# Minibinder mutations against a gammaproteobacterial protein

The target is a gamma-butyrobetaine hydroxylase-like N-terminal domain-containing protein from Gammaproteobacteria.

Target sequence: MTMTQIRPTDIILHQQSHELEIRFNDGQTYHYPAEFLRVYSPSAEVRGHWGQRAKLEVDKQDVNITELIPVGQYGVKIVFDDGHDSGIYDWDYLYDLGHKQALYWTKYLEKLHEAGHQRRPPAHREGS

Starting binder: LLNPIPEDEDKIFLRIYRLDKNGKPIPIAEMRVIRKEAAKIIKEALKDPDIIFHLIFPSDEDLQ

Modelled complex:
């Protein structure tokens, strides 16, 4: 039952539902909407860690993944069709995003509300 | 993080499936490739919306 470190066993990209699926070596499987990955991109521009405000990403409801680039044994780089080149999503970050997805999504929606932005209601063309 | 990447650890296993008329994934390719070649293959595969690709990381095979 002891895991040496968290890592994926399988990564599957579902183009029709716009999701990345990751099964980890602890048996957990998480599904990540492309929008969720995009708005939580680990790039310095998005996270804004070191003394900068995080950039609030808006209007990403229809983003799709166009490239997936494995990086060593520790993560993936994801390219989206809006031209955004993420930083590296390491496995610990992806695991945390998957495990706490509902919490992080709620925080994102709160930030949108605080900034005066509204997400469109769901529609078959513009999606969620 | 690691600086050196051994050549065998630089490779991943890639399986590619295509959905048939009934939505069943049918295997069409299986290969072991380095990261840059995998990225190129994935980029081309994503042009076809019926393609599903599956990356398998080799450290699980080492446990067998």
């Amino acid at each position: 039952m002891t895991m040496t470190q968290i890592r994926p066993t399988d990564i599957i990209l579902h183009q029709q539902s716009h999701e990345l699926e990751i099964r980890f070596n602890d048996g957990q499987t998480y599904h990540y909407p492309a929008e969720f990955l995009r708005v939580y991109s680990p790039s310095a521009e998005v996270r804004g860690h070191w003394g900068q405000r995080a950039k609030l990403e808006v209007d990403k409801q229809d983003v799709n993944i166009t490239e997936l680039i494995p990086v060593g044994q520790y993560g993936v780089k994801i390219v989206f069709d809006d031209g955004h080149d993420s930083g590296i999503y390491d496995w610990d970050y992806l695991y945390d995003l998957g495990h706490k997805q509902a919490l992080y999504w709620t925080k994102y929606l709160e930030k949108l509300h605080e900034a005066g932005h509204q997400r469109r209601p769901p529609a078959h063309r513009e999606g969620s | 993080l690691l600086n050196p990447i051994p050549e065998d650890e630089d490779k991943i296993f890639l399986r590619i499936y295509r959905l048939d008329k009934n939505g069943k994934p049918i295997p069409i390719a299986e290969m072991r490739v380095i990261r840059k070649e995998a990225a190129k293959i994935i980029k081309e595969a994503l042009k076809d919306p019926d393609i599903i690709f599956h990356l398998i990381f080799p450290s699980d095979e080492d446990l067998q």

Every structure and binding outcome described here is computed rather than measured.

## Step 1

Problem: The starting binder is the first template, the design to beat. Is Asp60Thr+Asp62Met predicted to strengthen or weaken its complex with the target?

Solution: It is predicted to strengthen it, and the variant becomes the template. These loop mutations remove negative charge. Position 60 grazes target Arg7 before and after, while position 62 has no lasting partner. Elsewhere, binder Arg35 trades packing against target Gly72 for a hydrogen bond to Gln73, and binder Phe57 gains contact with target Thr9. The effect may be indirect, and neither mutation can be credited alone.

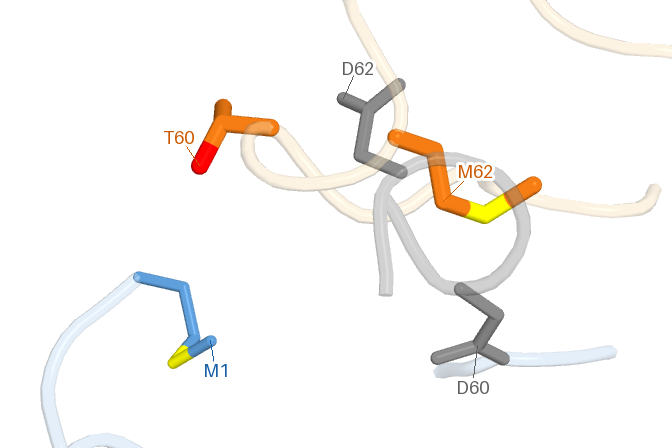
Asp60Thr+Asp62Met, with the old binder laid onto the new pose, old side chains gray, new ones orange and target Met1 blue. Throughout, dashed lines are the polar contacts of just the one model drawn; the text counts only contacts that most of the models share.

## Step 2

Problem: If the binder carried Leu55Asp+Ile56Val, would predicted binding get stronger?

Solution: No, it would be expected to weaken greatly, with no reliable pose. In the template's third strand, Leu55 pairs its backbone with target Ile11 and packs against it, while Ile56 only brushes target Thr9 and Asp10. Placing a charge against hydrophobic Ile11 is a plausible cause, though the mutations are not separated.

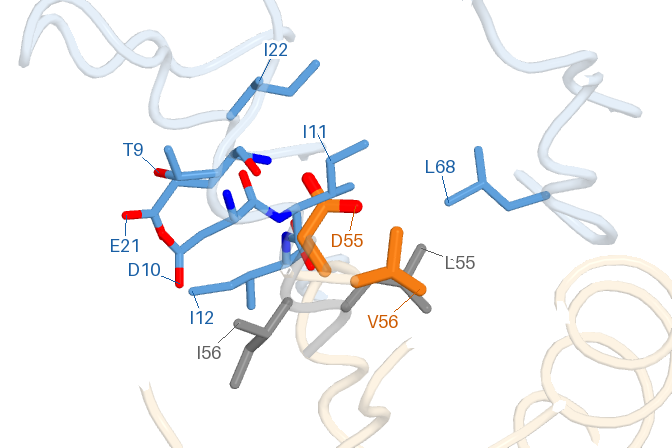
Leu55Asp+Ile56Val laid onto the earlier pose, with target residues including Thr9, Asp10 and Ile11.

## Step 3

Problem: Is the Lys43Ile variant predicted to bind worse than the template?

Solution: Yes, far worse, and the modelled binder cannot be placed confidently. Lys43, on the binder's helix, lies against target Glu67 and forms a salt bridge with it. Isoleucine cannot pair with that negative charge, which probably explains the loss.

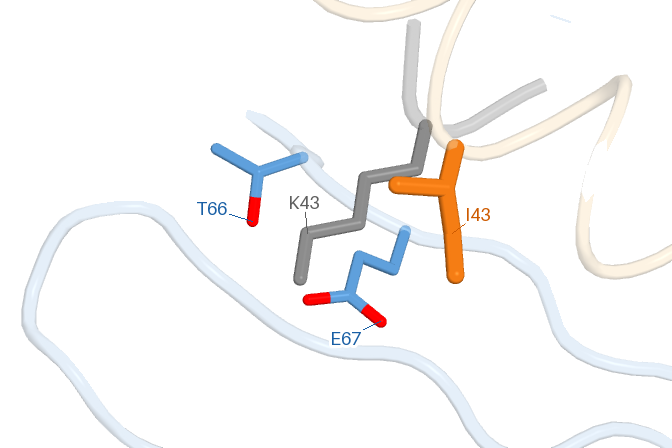
Lys43Ile with target Thr66 and Glu67.

## Step 4

Problem: Describe how the Arg35Gln variant is expected to bind compared with the template.

Solution: It is expected to bind about as well. Either helix residue rests on target Pro70, and glutamine replaces the hydrogen bond to target Gln73 with one to the Gly72 backbone. Packing of binder Phe53 on target Leu68 and binder Leu55 on target Ile11 lapses without evident cost.

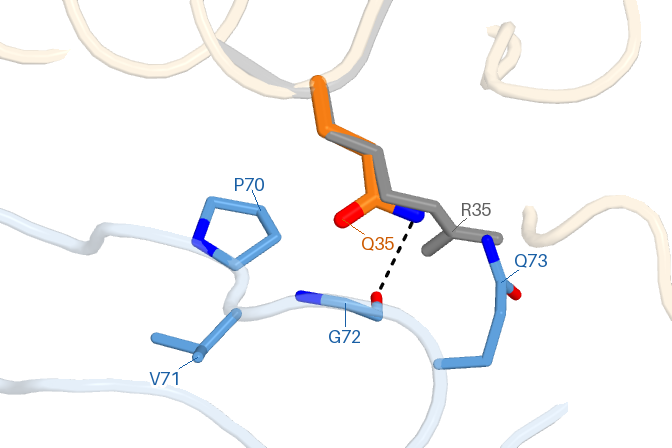
Arg35Gln with target Pro70, Val71, Gly72 and Gln73.

## Step 5

Problem: Does Ile42Val strengthen or weaken the modelled complex?

Solution: It weakens the modelled complex and leaves the pose uncertain. Binder Ile42, on the helix, only just reaches target Leu68. Valine is a carbon shorter and may fall out of reach or support the binder's fold less well, but so light a contact does not settle the cause.

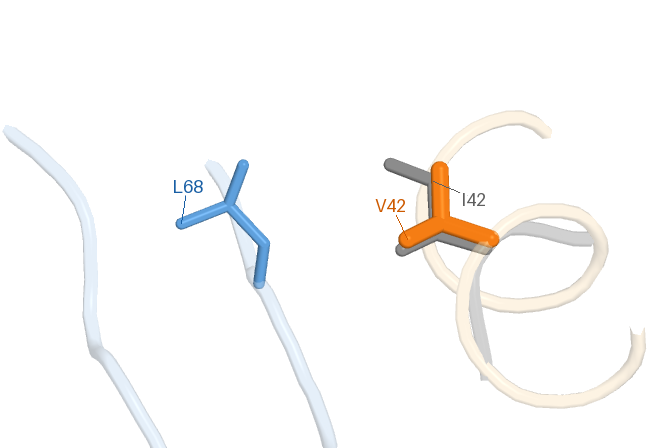
Ile42Val with target Leu68.

## Step 6

Problem: If the binder carried Phe53Leu, would predicted binding get stronger?

Solution: Yes, it is predicted to get much stronger, and this variant becomes the template. Leucine keeps the third strand's backbone pairing with target Leu13 but gives up the ring's packing against target Leu13 and Leu68. Binder Ile42 now settles against that Leu68, and hydrogen bonds involving backbone atoms join binder Leu46 to target Gln15 and binder Pro49 to target Gln16.

Meanwhile, binder Asp48 and Ile51 lose their earlier hydrogen bonds to target Gln15, and binder His54 stops packing against target Asp10. The smaller hydrophobic side chain may let the helix and strand seat better.

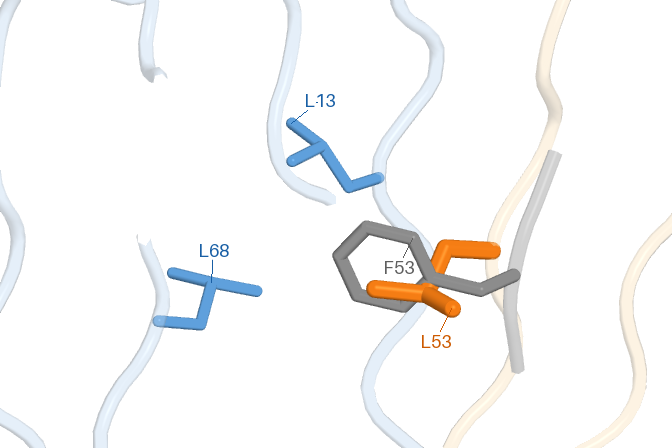
Phe53Leu with target Leu13 and Leu68.

## Step 7

Problem: Is the Ile56Thr variant predicted to bind worse than the template?

Solution: No, the predictions are comparable. Isoleucine in this strand position skims target Thr9 and Asp10, whereas threonine hydrogen-bonds to that aspartate. The new bond may merely replace bonds to water.

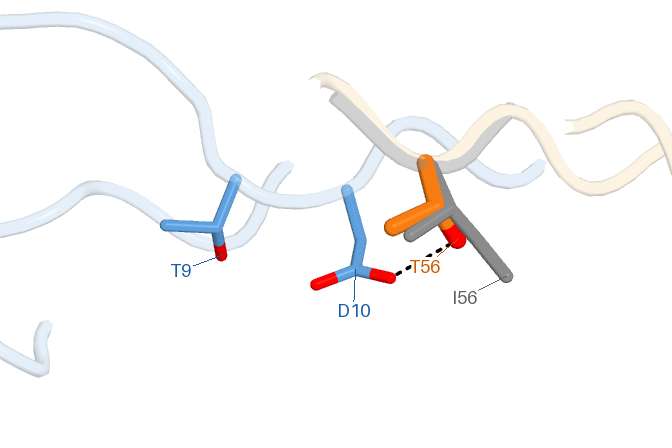
Ile56Thr with target Thr9 and Asp10.

## Step 8

Problem: Describe the predicted binding of Leu2Thr+Leu46Lys relative to the template.

Solution: Predicted binding is much weaker, with no dependable pose. Binder Leu2, in a loop, has no regular target partner, but helix residue Leu46 nestles among target Leu13, Gln15, Thr66 and Glu67. A charge in that packed site seems the likelier cause, although neither mutation is tested alone.

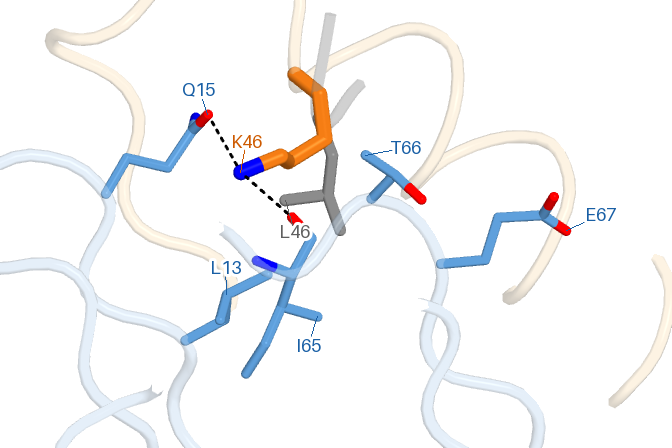
Leu46Lys with target Leu13, Gln15, Ile65, Thr66 and Glu67.

## Step 9

Problem: Does Lys43Leu+Leu46Val strengthen or weaken the predicted complex?

Solution: It sharply weakens predicted binding. On the helix, Leu43 still lies against target Glu67 but cannot form the salt bridge. The shorter Val46 retains contact with target Leu13, Gln15 and Thr66 while losing Glu67. The missing charge pair fits step 3, though both mutations may contribute.

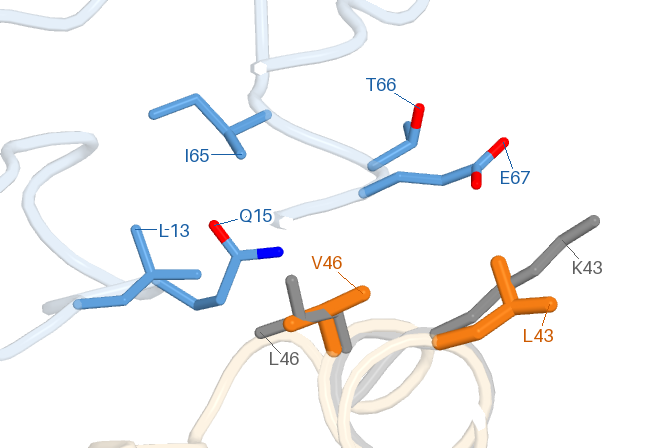
Lys43Leu+Leu46Val with target Leu13, Gln15, Ile65, Thr66 and Glu67.

## Step 10

Problem: If the binder carried Leu46His+Pro49Val, would computed binding get stronger?

Solution: No, computed binding would be far weaker, and no trustworthy pose emerges. A polar histidine ring may fit poorly where binder Leu46 meets target Leu13. Replacing the rigid Pro49 could also loosen the loop whose backbone bonds to target Gln16. Their shares of the loss are unknown.

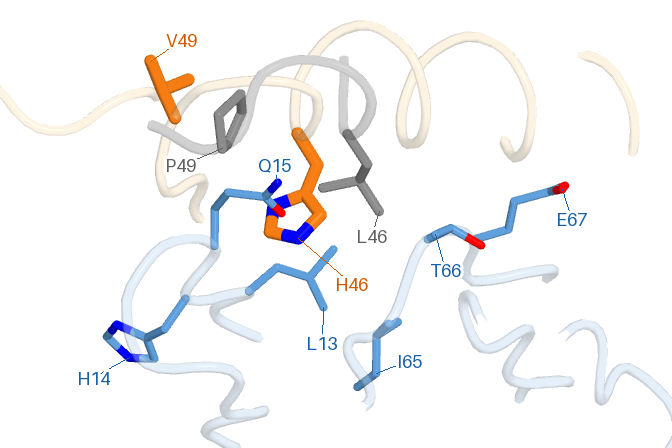
Leu46His+Pro49Val with target residues including Leu13, His14, Gln15 and Thr66.

## Step 11

Problem: Is the Thr60Asp variant expected to bind worse than the template?

Solution: No, their predicted binding is similar. Loop residue Thr60 has no stable target contact in this template, and restoring aspartate adds a salt bridge to target Arg7 without clear benefit. This hints that Asp62Met matters more in step 1, although the template has since changed.

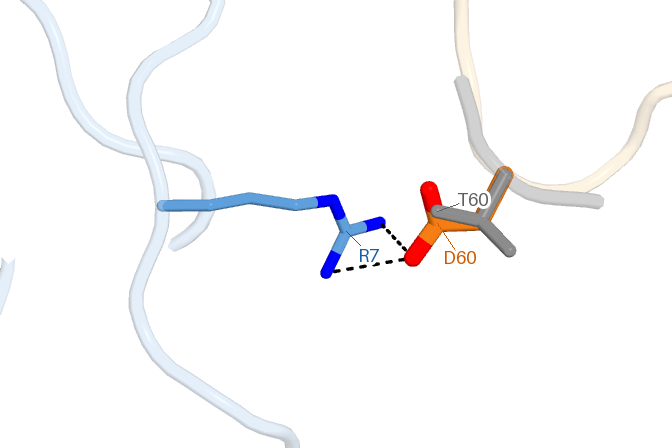
Thr60Asp with target Arg7.

## Step 12

Problem: Describe how the Asp48Glu variant is predicted to bind compared with the template.

Solution: It is predicted to bind much as the template does. Loop residue 48 goes from grazing target Gln15 to making a backbone hydrogen bond with it. Binder Asp50 and Ile51 also gain contacts there, but binder Pro49 loses its bond to target Gln16. The loop appears to have similarly good arrangements.

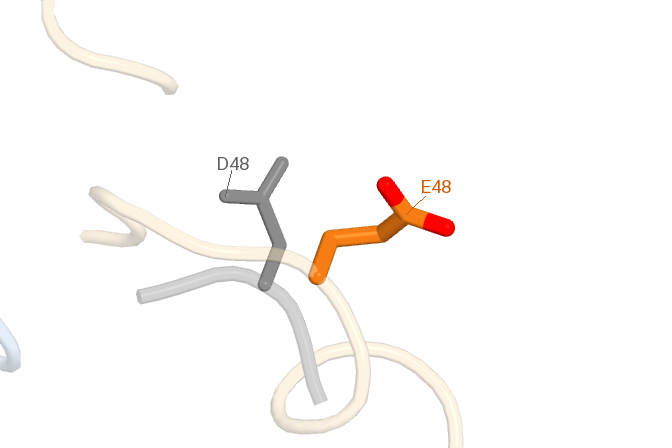
Asp48Glu, with no target residue close enough to draw.

## Step 13

Problem: Does Ala39Leu+Lys43Met strengthen or weaken the modelled complex?

Solution: It greatly weakens modelled binding. Both helix positions keep their packing partners, target Ile69 and Glu67 respectively, and binder Leu55 regains packing against target Ile11. Methionine, however, has roughly lysine's reach without its charge, so the salt bridge disappears. That loss is again a likely cause, though the bulkier Leu39 may also hurt.

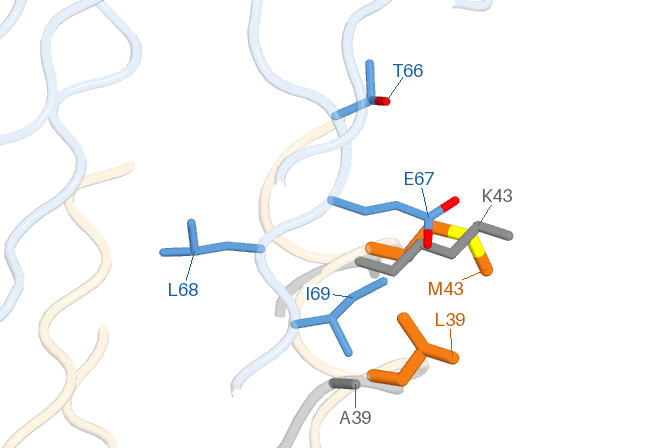
Ala39Leu+Lys43Met with target Thr66, Glu67, Leu68 and Ile69.

## Step 14

Problem: If the binder carried Asp8Ser+Arg35Lys, would predicted binding get stronger?

Solution: No, it would be expected to stay about the same. Binder loop position 8 has no steady partner either way. On the helix, Arg35 only skirts target Pro70, Gly72 and Gln73 in this template, while lysine rests on the proline and hydrogen-bonds to the glycine backbone. As in step 4, these contacts seem to matter little.

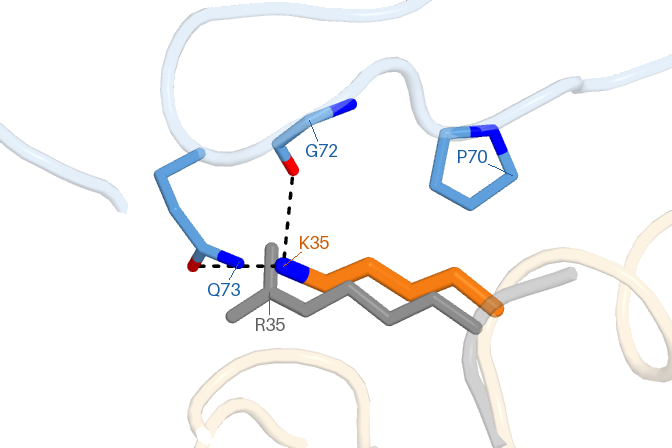
Arg35Lys with target Pro70, Gly72 and Gln73.

## Step 15

Problem: Is the binder's Phe13Leu variant predicted to bind worse than the template?

Solution: No, they are predicted to be comparable. Neither residue at this first-strand position consistently touches the target. The same substitution matters greatly at binder position 53, so its value depends on its surroundings.

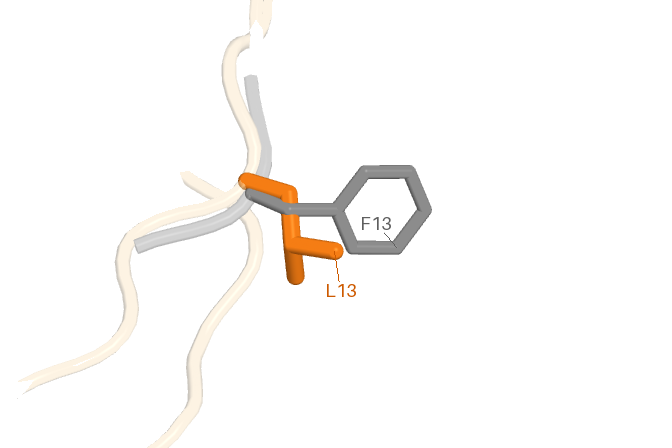
Binder Phe13Leu, with no target residue near enough to show.

## Step 16

Problem: Describe the expected binding of Pro49Tyr+Phe57Ile relative to the template.

Solution: It is expected to bind far more weakly, and its placement is unresolved. In the template, loop residue Pro49 bonds to the backbone of target Gln16. Phe57, in the third strand, covers target Pro8, Thr9 and Ile11 and pairs with the Thr9 backbone. Isoleucine may cover that patch poorly, and tyrosine may reshape the loop. Either could be responsible.

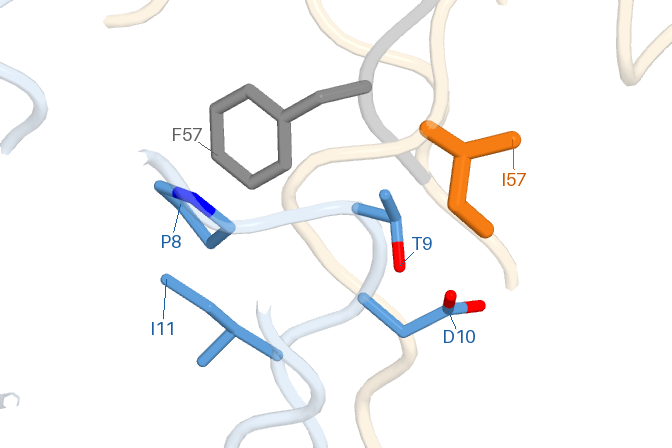
Phe57Ile laid onto the earlier pose, with target Pro8, Thr9, Asp10 and Ile11.

## Step 17

Problem: Does Ile52Phe strengthen or weaken the predicted complex?

Solution: It weakens predicted binding. Ile52, in the third strand, lightly touches target Ile12, Leu13 and His14. Phenylalanine packs against target Ile12 and His14, and binder Leu53 gains packing against target Leu13. However, binder Leu46 stops packing against target Gln15, and binder Pro49 loses its bond to target Gln16. The ring may gain its contacts by displacing these neighbours.

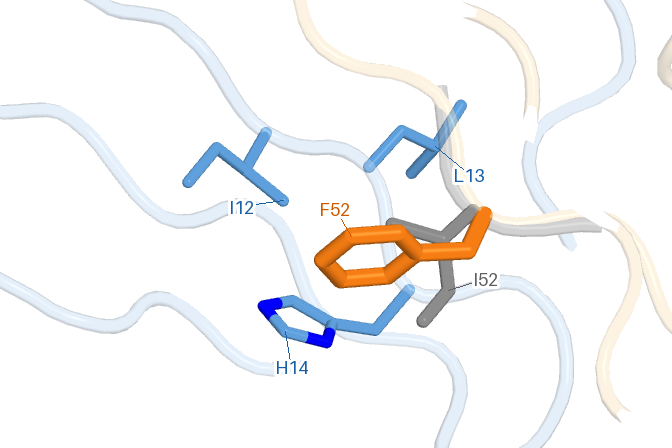
Ile52Phe with target Ile12, Leu13 and His14.

## Step 18

Problem: If the binder carried Glu7Gln+Asp48Ser, would computed binding get stronger?

Solution: No, computed binding would hardly change. Of these loop positions, 7 has no lasting target contact either way, while 48 turns a glancing contact with target Gln15 into a backbone hydrogen bond. Binder Leu46 and Pro49 lose the same contacts as in step 17, so those losses cannot fully explain that earlier result.

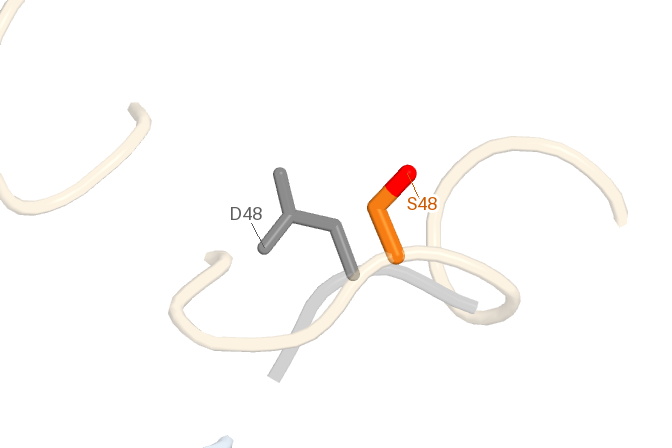
Asp48Ser, with no target residue within drawing range.

## Step 19

Problem: Is the Asp8Ser variant predicted to bind worse than the template?

Solution: No, predicted binding is about equal. Neither side chain at this binder loop position engages the target steadily, and the outcome agrees with step 14.

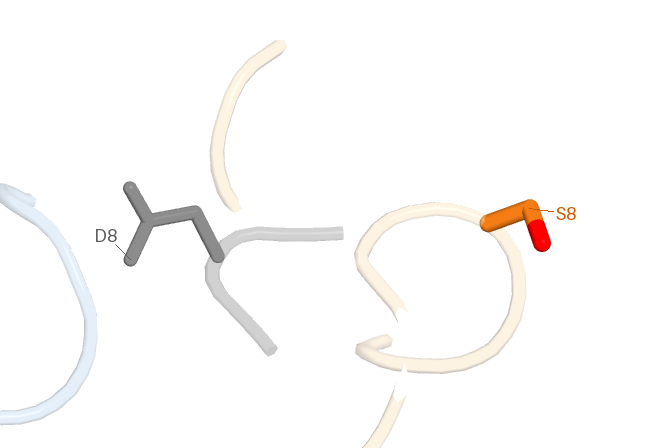
Asp8Ser, with the old binder laid onto the new pose and no target residue close enough to draw.

## What the predictions favor

The best design in the series carries Phe53Leu+Asp60Thr+Asp62Met, from steps 1 and 6, the only mutations carried forward. It has a confidently modelled interface and is predicted to bind far better than the start.

Final binder: LLNPIPEDEDKIFLRIYRLDKNGKPIPIAEMRVIRKEAAKIIKEALKDPDIILHLIFPSTEMLQ

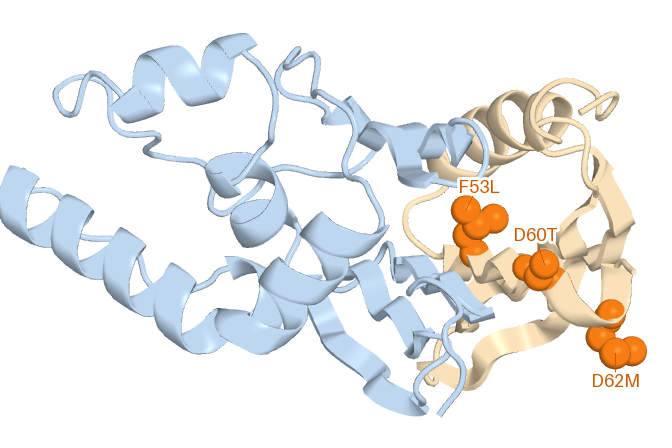
The final complex, with the target pale blue, the binder pale orange and side chains that differ from the start as orange spheres.

The predictions favor a binder strand whose backbone, at positions 51, 53, 55 and 57, pairs with target Gln15, Leu13, Ile11 and Thr9. Along that strand they prefer leucine at 53 and isoleucine at 52 to phenylalanine. On the helix, they favor isoleucine over valine at 42, against target Leu68, and a positively charged Lys43 opposite target Glu67. They also support keeping the binder's small Ala39, aliphatic Leu46 and Leu55, rigid Pro49 and aromatic Phe57, though that evidence comes only from paired mutations.

Binder positions 7, 8, 13, 35, 48, 56 and 60 tolerate the substitutions tried, and added polar contacts among them bring no clear predicted gain. The predictions argue against uncharged hydrophobic residues at 43, aromatic bulk at 52 or 53 and, more tentatively, charged or polar side chains at 46 and 55.